# A minibinder for a four-helix bundle protein

The target is a four-helix bundle protein from an unclassified Candidatus Peregrinibacteria bacterium, possibly one domain of a longer chain.

Target sequence: MQLRPYQKLIAWKEAHALTLVIYRITAKFPDSERFGLISQMRRSGASAPTNIAEGNAKRSHRDRWCYFERASASLEELHYECLLSLDLGYLSPQEFEDCNSRIQRTSYLLTKLLASLK

The starting design was a minibinder of 63 residues.

Starting sequence: SLLFGIEEADFDKAVADAKGDKDKVAAGIRAAVEKQKKLDPNGFTITDKQLDDLIEFAKKLLQ

Here is the predicted structure of the unmutated complex.
Amino acid sequence: MQLRPYQKLIAWKEAHALTLVIYRITAKFPDSERFGLISQMRRSGASAPTNIAEGNAKRSHRDRWCYFERASASLEELHYECLLSLDLGYLSPQEFEDCNSRIQRTSYLLTKLLASLK
Amino acid sequence: SLLFGIEEADFDKAVADAKGDKDKVAAGIRAAVEKQKKLDPNGFTITDKQLDDLIEFAKKLLQ
């Protein structure tokens, strides 16, 4: 199978891998969080690679910039949701650290994508 | 900072200066960590796992 253009971006690969981790770790959250943190974290997590893919398909630098900024903002929301999950006891320190590291790498790569649009 | 408190400019310099050499990028990242430890000895911390993850990420960018 041939890859779509967005699949060649390191930023997308990191964001997609992070999304898979979020789905795995939130599967163990209490059912009382189904429409709370489970739903919110999966939405924030999946929003990052989705916005990278959409931004990569845009032709104008302005549209590309907007989508990459949305991806970056989703990662900030996800970071808070991960921190809250840690403090509530839903995540182990090891799980939180893995998510935090992945968020930081993906956010850095988004900074580079945004800089490339100057 | 998005890189465990390492300045983006220091991380970027370590990657660029390595010119594709994986051992050189690892040394550059370790130097950036030592610089940050000197700048903020009471507030800056990085675990061995975090450092290893940062180095592996930097190696990925050498392409």
């Amino acid at each position: 199978m041939q890859l779509r253009p967005y699949q060649k971006l390191i930023a997308w690969k990191e964001a997609h891998a992070l999304t898979l981790v979020i789905y795995r770790i939130t599967a163990k959250f209490p059912d009382s969080e189904r429409f709370g943190l489970i739903s919110q974290m999966r939405r924030s997590g999946a929003s990052a690679p989705t916005n990278i893919a959409e931004g990569n398909a845009k032709r104008s630098h302005r549209d590309r910039w907007c989508y990459f900024e949305r991806a970056s903002a989703s990662l900030e929301e996800l970071h808070y949701e991960c921190l809250l999950s840690l403090d509530l006891g839903y995540l182990s320190p090891q799980e939180f650290e893995d998510c935090n590291s992945r968020i930081q790498r993906t956010s850095y790569l988004l900074t580079k994508l945004l800089a490339s649009l100057k | 900072s998005l890189l465990f408190g390492i300045e983006e400019a220091d991380f970027d310099k370590a990657v660029a200066d390595a010119k594709g050499d994986k051992d050189k990028v690892a040394a550059g990242i370790r130097a950036a960590v030592e610089k940050q430890k000197k700048l903020d000895p009471n507030g800056f911390t990085i675990t061995d796992k975090q450092l290893d993850d940062l180095i592996e990420f930097a190696k990925k960018l050498l392409q």

The site lay on the target's helices, mainly along the stretch from Gln94 to Lys112, with Ile10 and Glu14 alongside. All structures and outcomes here were predicted computationally, and none was tested by experiment. Each trial was compared with the parent sequence, meaning the best design up to that point. Substitutions always refer to the binder.

## The surface around target Tyr108

Trial 1, Phe11Asn + Asp12Ile, altered helix 1, where Phe11 lay against target Tyr108 and Asp12 formed a hydrogen bond to that tyrosine and a salt bridge to target Lys112. The pair probably impaired binding severely. No reliable complex emerged. Losing the aromatic ring, the carboxylate or both could explain this.

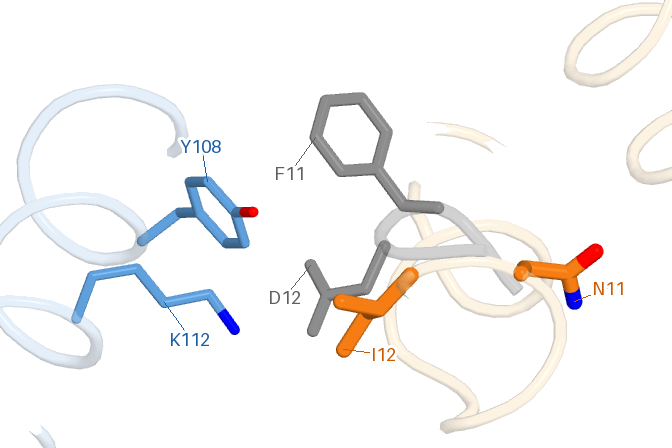
Phe11Asn + Asp12Ile overlaid on the parent's pose near target Tyr108 and Lys112, with old side chains gray, new ones orange and target residues blue. Each close-up shows one of several predicted models, with close polar atoms joined by dashes; the description keeps to bonds found in a majority of the models.

Trial 2 was Glu8Gln + Lys60Tyr. Glu8, in helix 1, touched target Tyr108 and paired with Lys112, while Lys60, in helix 3, paired with target Glu14. Against the parent sequence, predicted binding was about unchanged, and the parent was kept. Gln8 still touched Tyr108 and hydrogen-bonded to target Thr111, and Tyr60 met target Ile10. Either the salt bridges contributed little or the new contacts compensated.

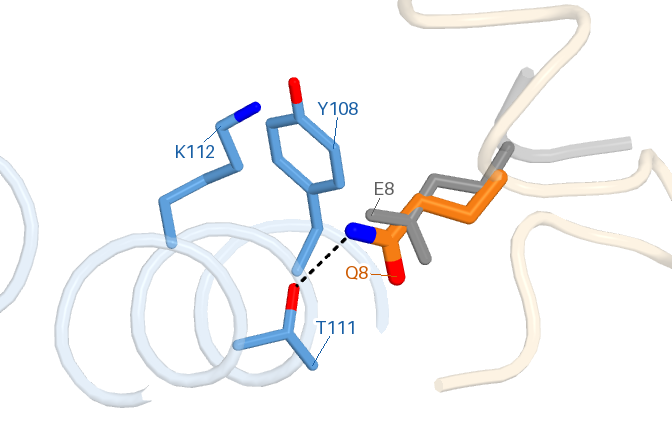
Glu8Gln with target Tyr108, Thr111 and Lys112.

Trial 3 combined Phe4Leu + Phe57Ile. Phe4, in the N-terminal loop, rested on target Ser101 and Gln104, with a backbone hydrogen bond to the latter. Phe57, in helix 3, spanned target Arg105, Tyr108 and Leu109. Modelled with the target, the variant seemed a far weaker binder. Its position was uncertain, suggesting that at least one site needed a broad ring rather than just a hydrophobic side chain.

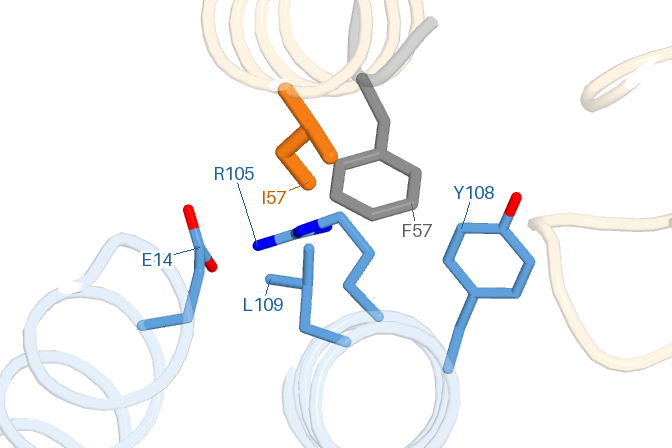
Phe57Ile near target Arg105, Tyr108 and Leu109.

Trial 4, Phe11Ile + Phe57Tyr, replaced two rings that touched target Tyr108. It left the binder's predicted hold much looser, with no dependable arrangement of the two chains. Isoleucine lacks a flat aromatic face, and tyrosine adds a hydroxyl that is costly to bury without a partner. Either might have been responsible.

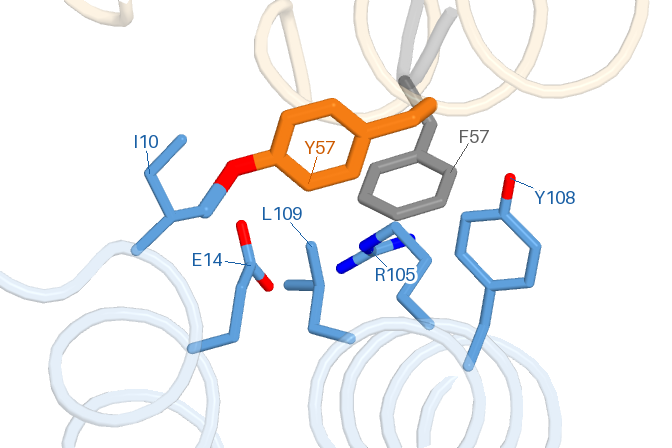
Phe57Tyr among target Ile10, Glu14, Arg105, Tyr108 and Leu109.

Trial 5, Phe57Tyr + Leu61Ile, repeated the tyrosine and changed Leu61, another helix 3 contact of target Tyr108. Together they probably weakened binding greatly. The binder could not be placed reliably. Because both changes were chemically modest, the result suggested a close fit, sensitive to an added hydroxyl or a shifted branch point.

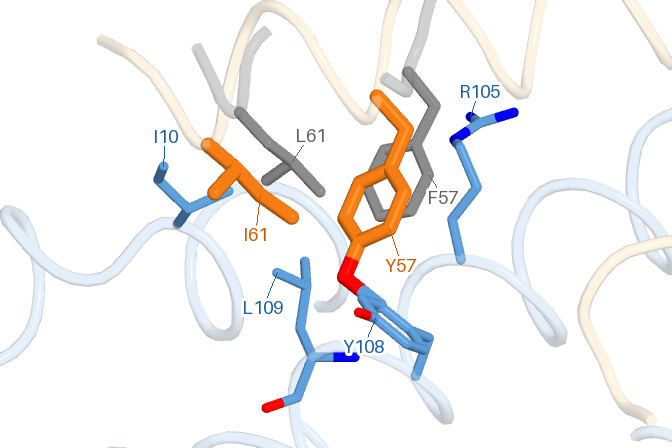
Phe57Tyr + Leu61Ile near target Ile10, Arg105, Tyr108 and Leu109.

## The flanks at target Glu97, Glu14 and Thr111

Trial 6 was Gln50Met + Lys60Leu, both in helix 3. Gln50 had lain against target Glu97 and hydrogen-bonded to it, and Lys60 had paired with target Glu14. The variant was predicted to bind far better and became the parent sequence. Met50 stayed against Glu97, while Leu60 only grazed target Ile10 and Glu14.

The binder's N-terminal region also adjusted. Leu3 exchanged its backbone hydrogen bond to target Gln104 for a packing contact, Phe4 reached target Arg105, Leu2 left target Ser107, and Glu8 lost its salt bridge to target Lys112. Exposed polar bonds compete with water, so nonpolar packing may have been worth more, although neither substitution could be credited alone.

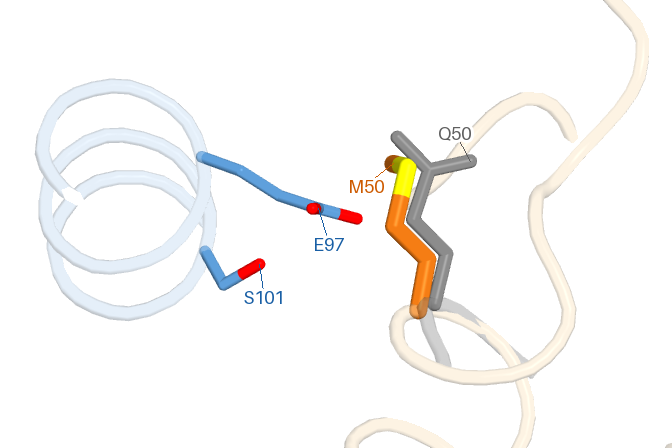
Gln50Met beside target Glu97 and Ser101.

Trial 7 tested Glu8Met, at a residue that now simply rested on target Tyr108. The modelled variant appeared to be a stronger binder and was carried forward. Met8 touched both Tyr108 and target Thr111. Its flexible, nonpolar chain plausibly covered the ring and the threonine methyl without bringing an unpaired charge to the interface.

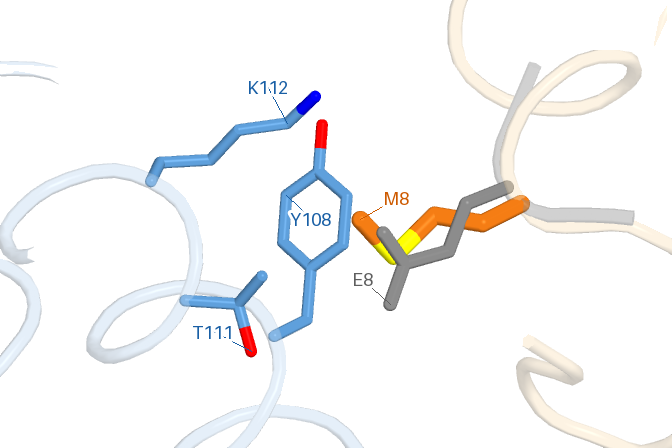
Glu8Met with target Tyr108, Thr111 and Lys112.

## The contacts with target Tyr108 and Leu109

Trial 8, Phe57His + Leu61Ser, changed the helix 3 pair covering target Arg105, Tyr108 and Leu109. The computed grip became much looser, and no trustworthy complex formed. Both replacements were smaller and more polar, and presumably covered this largely hydrophobic patch poorly.

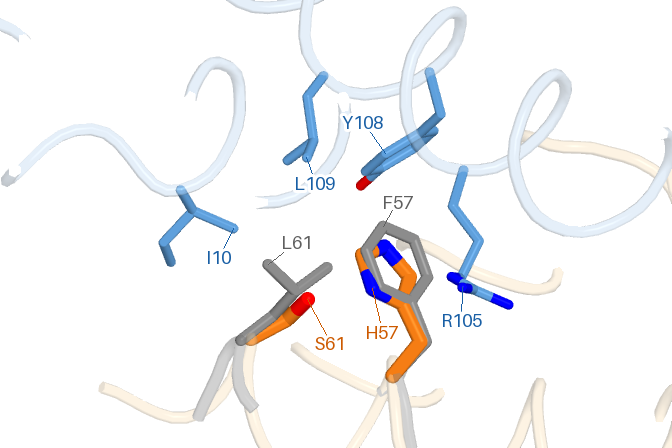
Phe57His + Leu61Ser overlaid on the parent's pose near target Ile10, Arg105, Tyr108 and Leu109.

Trial 9, Phe11Asn + Leu61Arg, replaced contacts with target Tyr108 from helices 1 and 3. It probably harmed binding badly, leaving the binder's position unresolved. An amide and a charged group were likely poor replacements for hydrocarbon around the tyrosine ring.

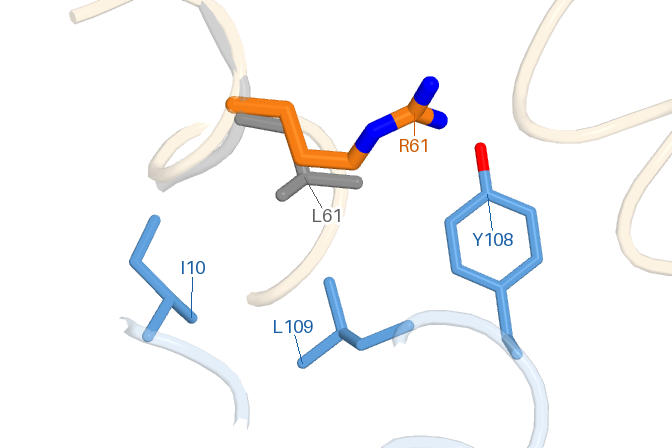
Leu61Arg overlaid on the parent's pose near target Ile10, Tyr108 and Leu109.

## Target Glu97 and the residues along helix 3

Trial 10 was Glu7Pro + Lys49Arg. Glu7, in a loop, had no persistent target contact, and Lys49, in helix 3, only brushed target Glu97. The pair was predicted to improve binding, and the variant became the parent sequence. Arg49 formed a salt bridge with Glu97, a geometry well suited to its broad guanidinium group. Pro7 likewise made no lasting contact but may have stiffened the loop, so the gain could not be assigned to arginine alone.

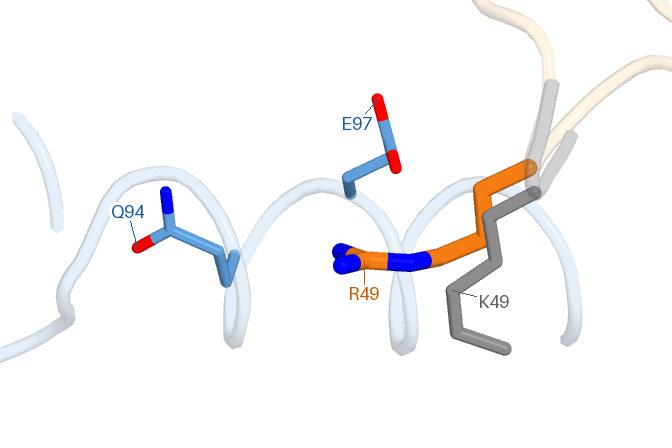
Lys49Arg near target Gln94 and Glu97.

Trial 11, Met50Val, shortened a side chain lying against target Glu97. In the modelled complex, the variant seemed a much weaker binder. Val50 still touched Glu97, so the contacts did not explain the loss. Valine branches close to the backbone and suits helices less well than methionine or glutamine, which may have mattered.

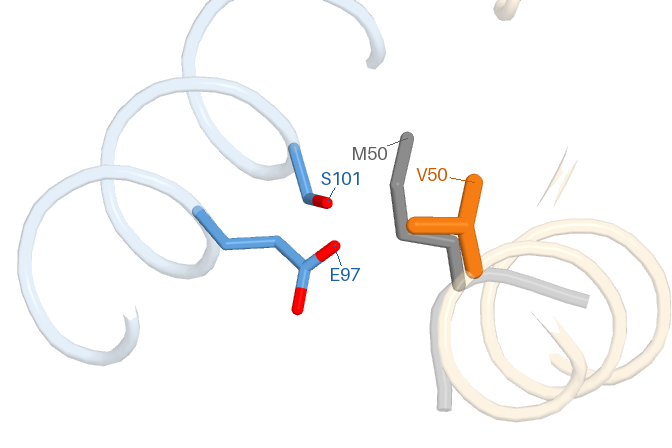
Met50Val beside target Glu97 and Ser101.

Trial 12 combined Thr47Arg + Leu60Tyr. Thr47, in the loop before helix 3, hydrogen-bonded to target Glu97, and Leu60 lightly touched target Ile10 and Glu14. The predicted hold was looser than the parent's. Arg47 paired with Glu97, Tyr60 met Ile10 and Met50 reached target Ser101, but binder Asp53 lost its salt bridge to target Arg105. The bulkier residues may have shifted helix 3, at a cost the new contacts did not repay.

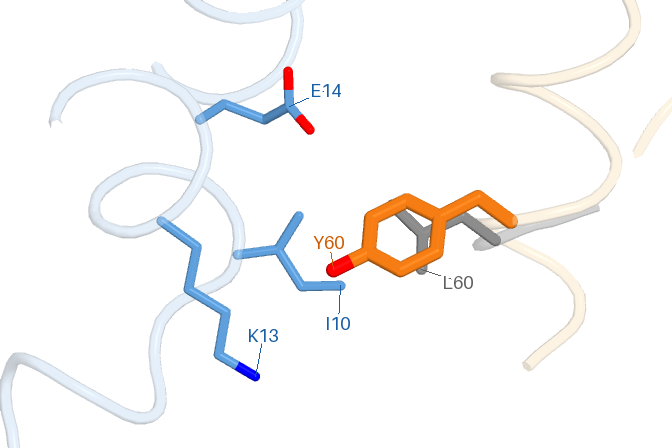
Leu60Tyr near target Ile10, Lys13 and Glu14.

Trial 13, Thr47Asp + Arg49Glu, changed both polar partners of target Glu97. It probably impaired binding severely, and no credible binding mode remained. Repulsion was a likely cause, since carboxylates had replaced a hydrogen-bond donor and a positive charge beside an acidic residue.

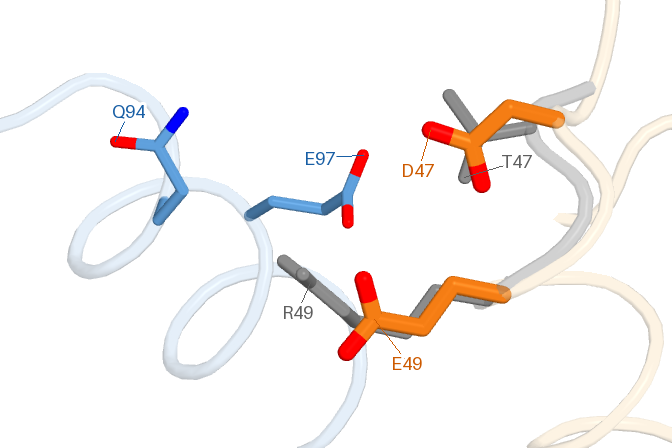
Thr47Asp + Arg49Glu overlaid on the parent's pose near target Gln94 and Glu97.

Trial 14, Phe57Tyr + Leu61Arg, returned to the residues covering target Arg105, Tyr108 and Leu109. Predicted binding fell far below the parent's, and the placement was again unreliable. Tyr57 had now fared poorly with three different partners, which cast suspicion on its hydroxyl without isolating it. Arg61 also brought positive charge toward an already basic surface.

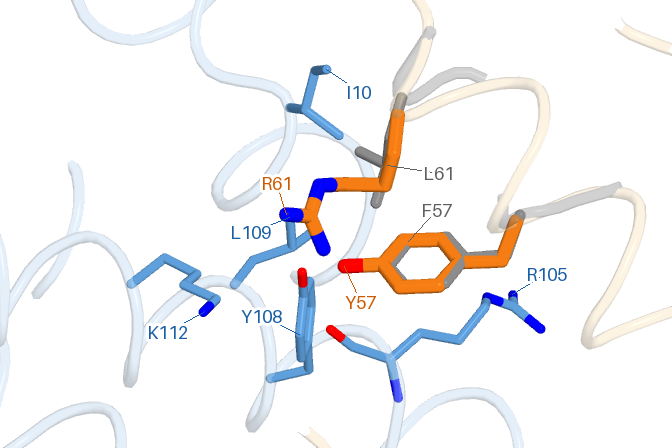
Phe57Tyr + Leu61Arg overlaid on the parent's pose near target Ile10, Arg105, Tyr108, Leu109 and Lys112.

## The N-terminal loop at target Gln104

Trial 15 was Phe4Gly + Arg49Leu. Phe4 covered target Ser101, Gln104 and Arg105, and Arg49 paired with target Glu97. The modelled variant appeared to bind far more weakly. Gly4 retained only the backbone hydrogen bond to Gln104, and Leu49 made no lasting contact. The Thr47 bond to Glu97 and the Asp53 bridge to Arg105 also disappeared. New packing by binder Leu3, Asp12 and Leu60, against target Arg105, Tyr108 and Ile10 respectively, apparently could not offset these losses.

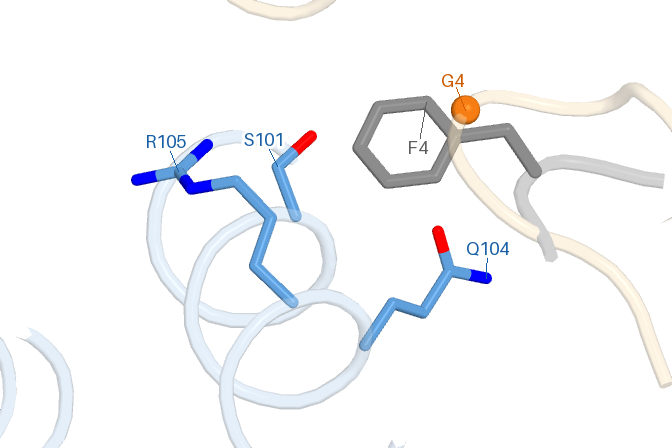
Phe4Gly with target Ser101, Gln104 and Arg105.

Trial 16, Leu3Met, changed a loop residue touching target Gln104 and Tyr108. It left the predicted hold much looser. Met3 kept Tyr108 but lost Gln104, while binder Arg49 gained a contact with target Gln94. Leucine's branched end may have filled the space better, though the contact changes were small for so large an effect.

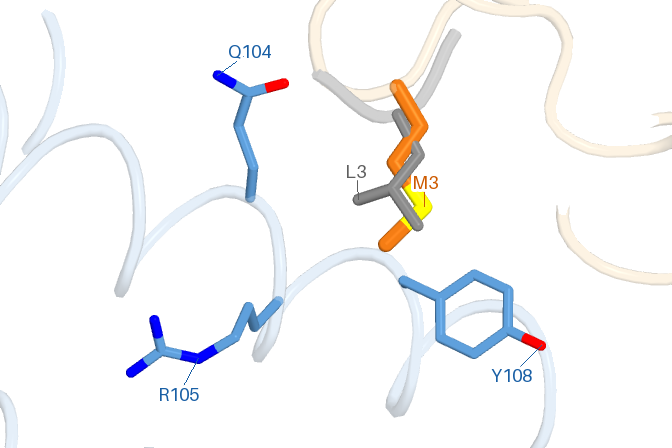
Leu3Met near target Gln104, Arg105 and Tyr108.

## What the target asks of a binder

The best design came from trial 10 and carried Glu7Pro + Glu8Met + Lys49Arg + Gln50Met + Lys60Leu. It was predicted to bind far better than the starting design, with a confidently modelled interface.

Final sequence: SLLFGIPMADFDKAVADAKGDKDKVAAGIRAAVEKQKKLDPNGFTITDRMLDDLIEFAKLLLQ

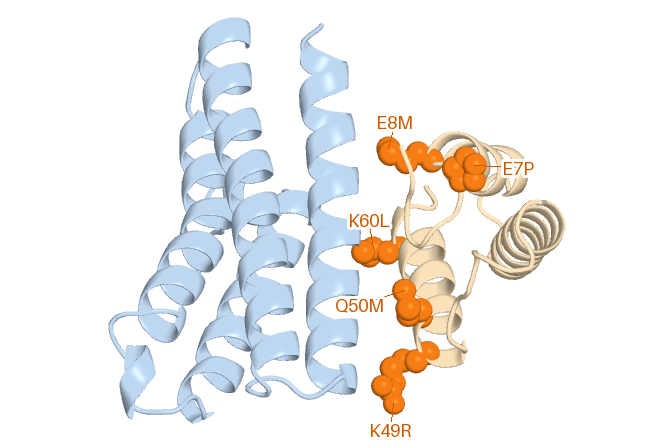
The final complex, with the target pale blue, the binder pale orange and the side chains that differ from the start as orange spheres.

The predictions favored a close-fitting hydrophobic cover for target Tyr108, supplied by binder Leu3, Met8, Phe11, Phe57 and Leu61, with Asp12 bonding to Tyr108 and Lys112. They also favored binder Phe4 across target Ser101, Gln104 and Arg105, and Asp53 paired with Arg105. Around target Glu97, the preferred binder residues were a small hydrogen-bond donor at 47, arginine at 49 and methionine at 50. The best design had leucine at the peripheral position 60 and proline at loop position 7, though neither was tested alone.

The predictions argued against acidic side chains facing Glu97, methionine at 3 and valine at 50. Every variant that replaced Phe4, Phe11, Phe57 or Leu61 was also strongly disfavored, even when the change was conservative, although these positions were only tested in pairs of substitutions.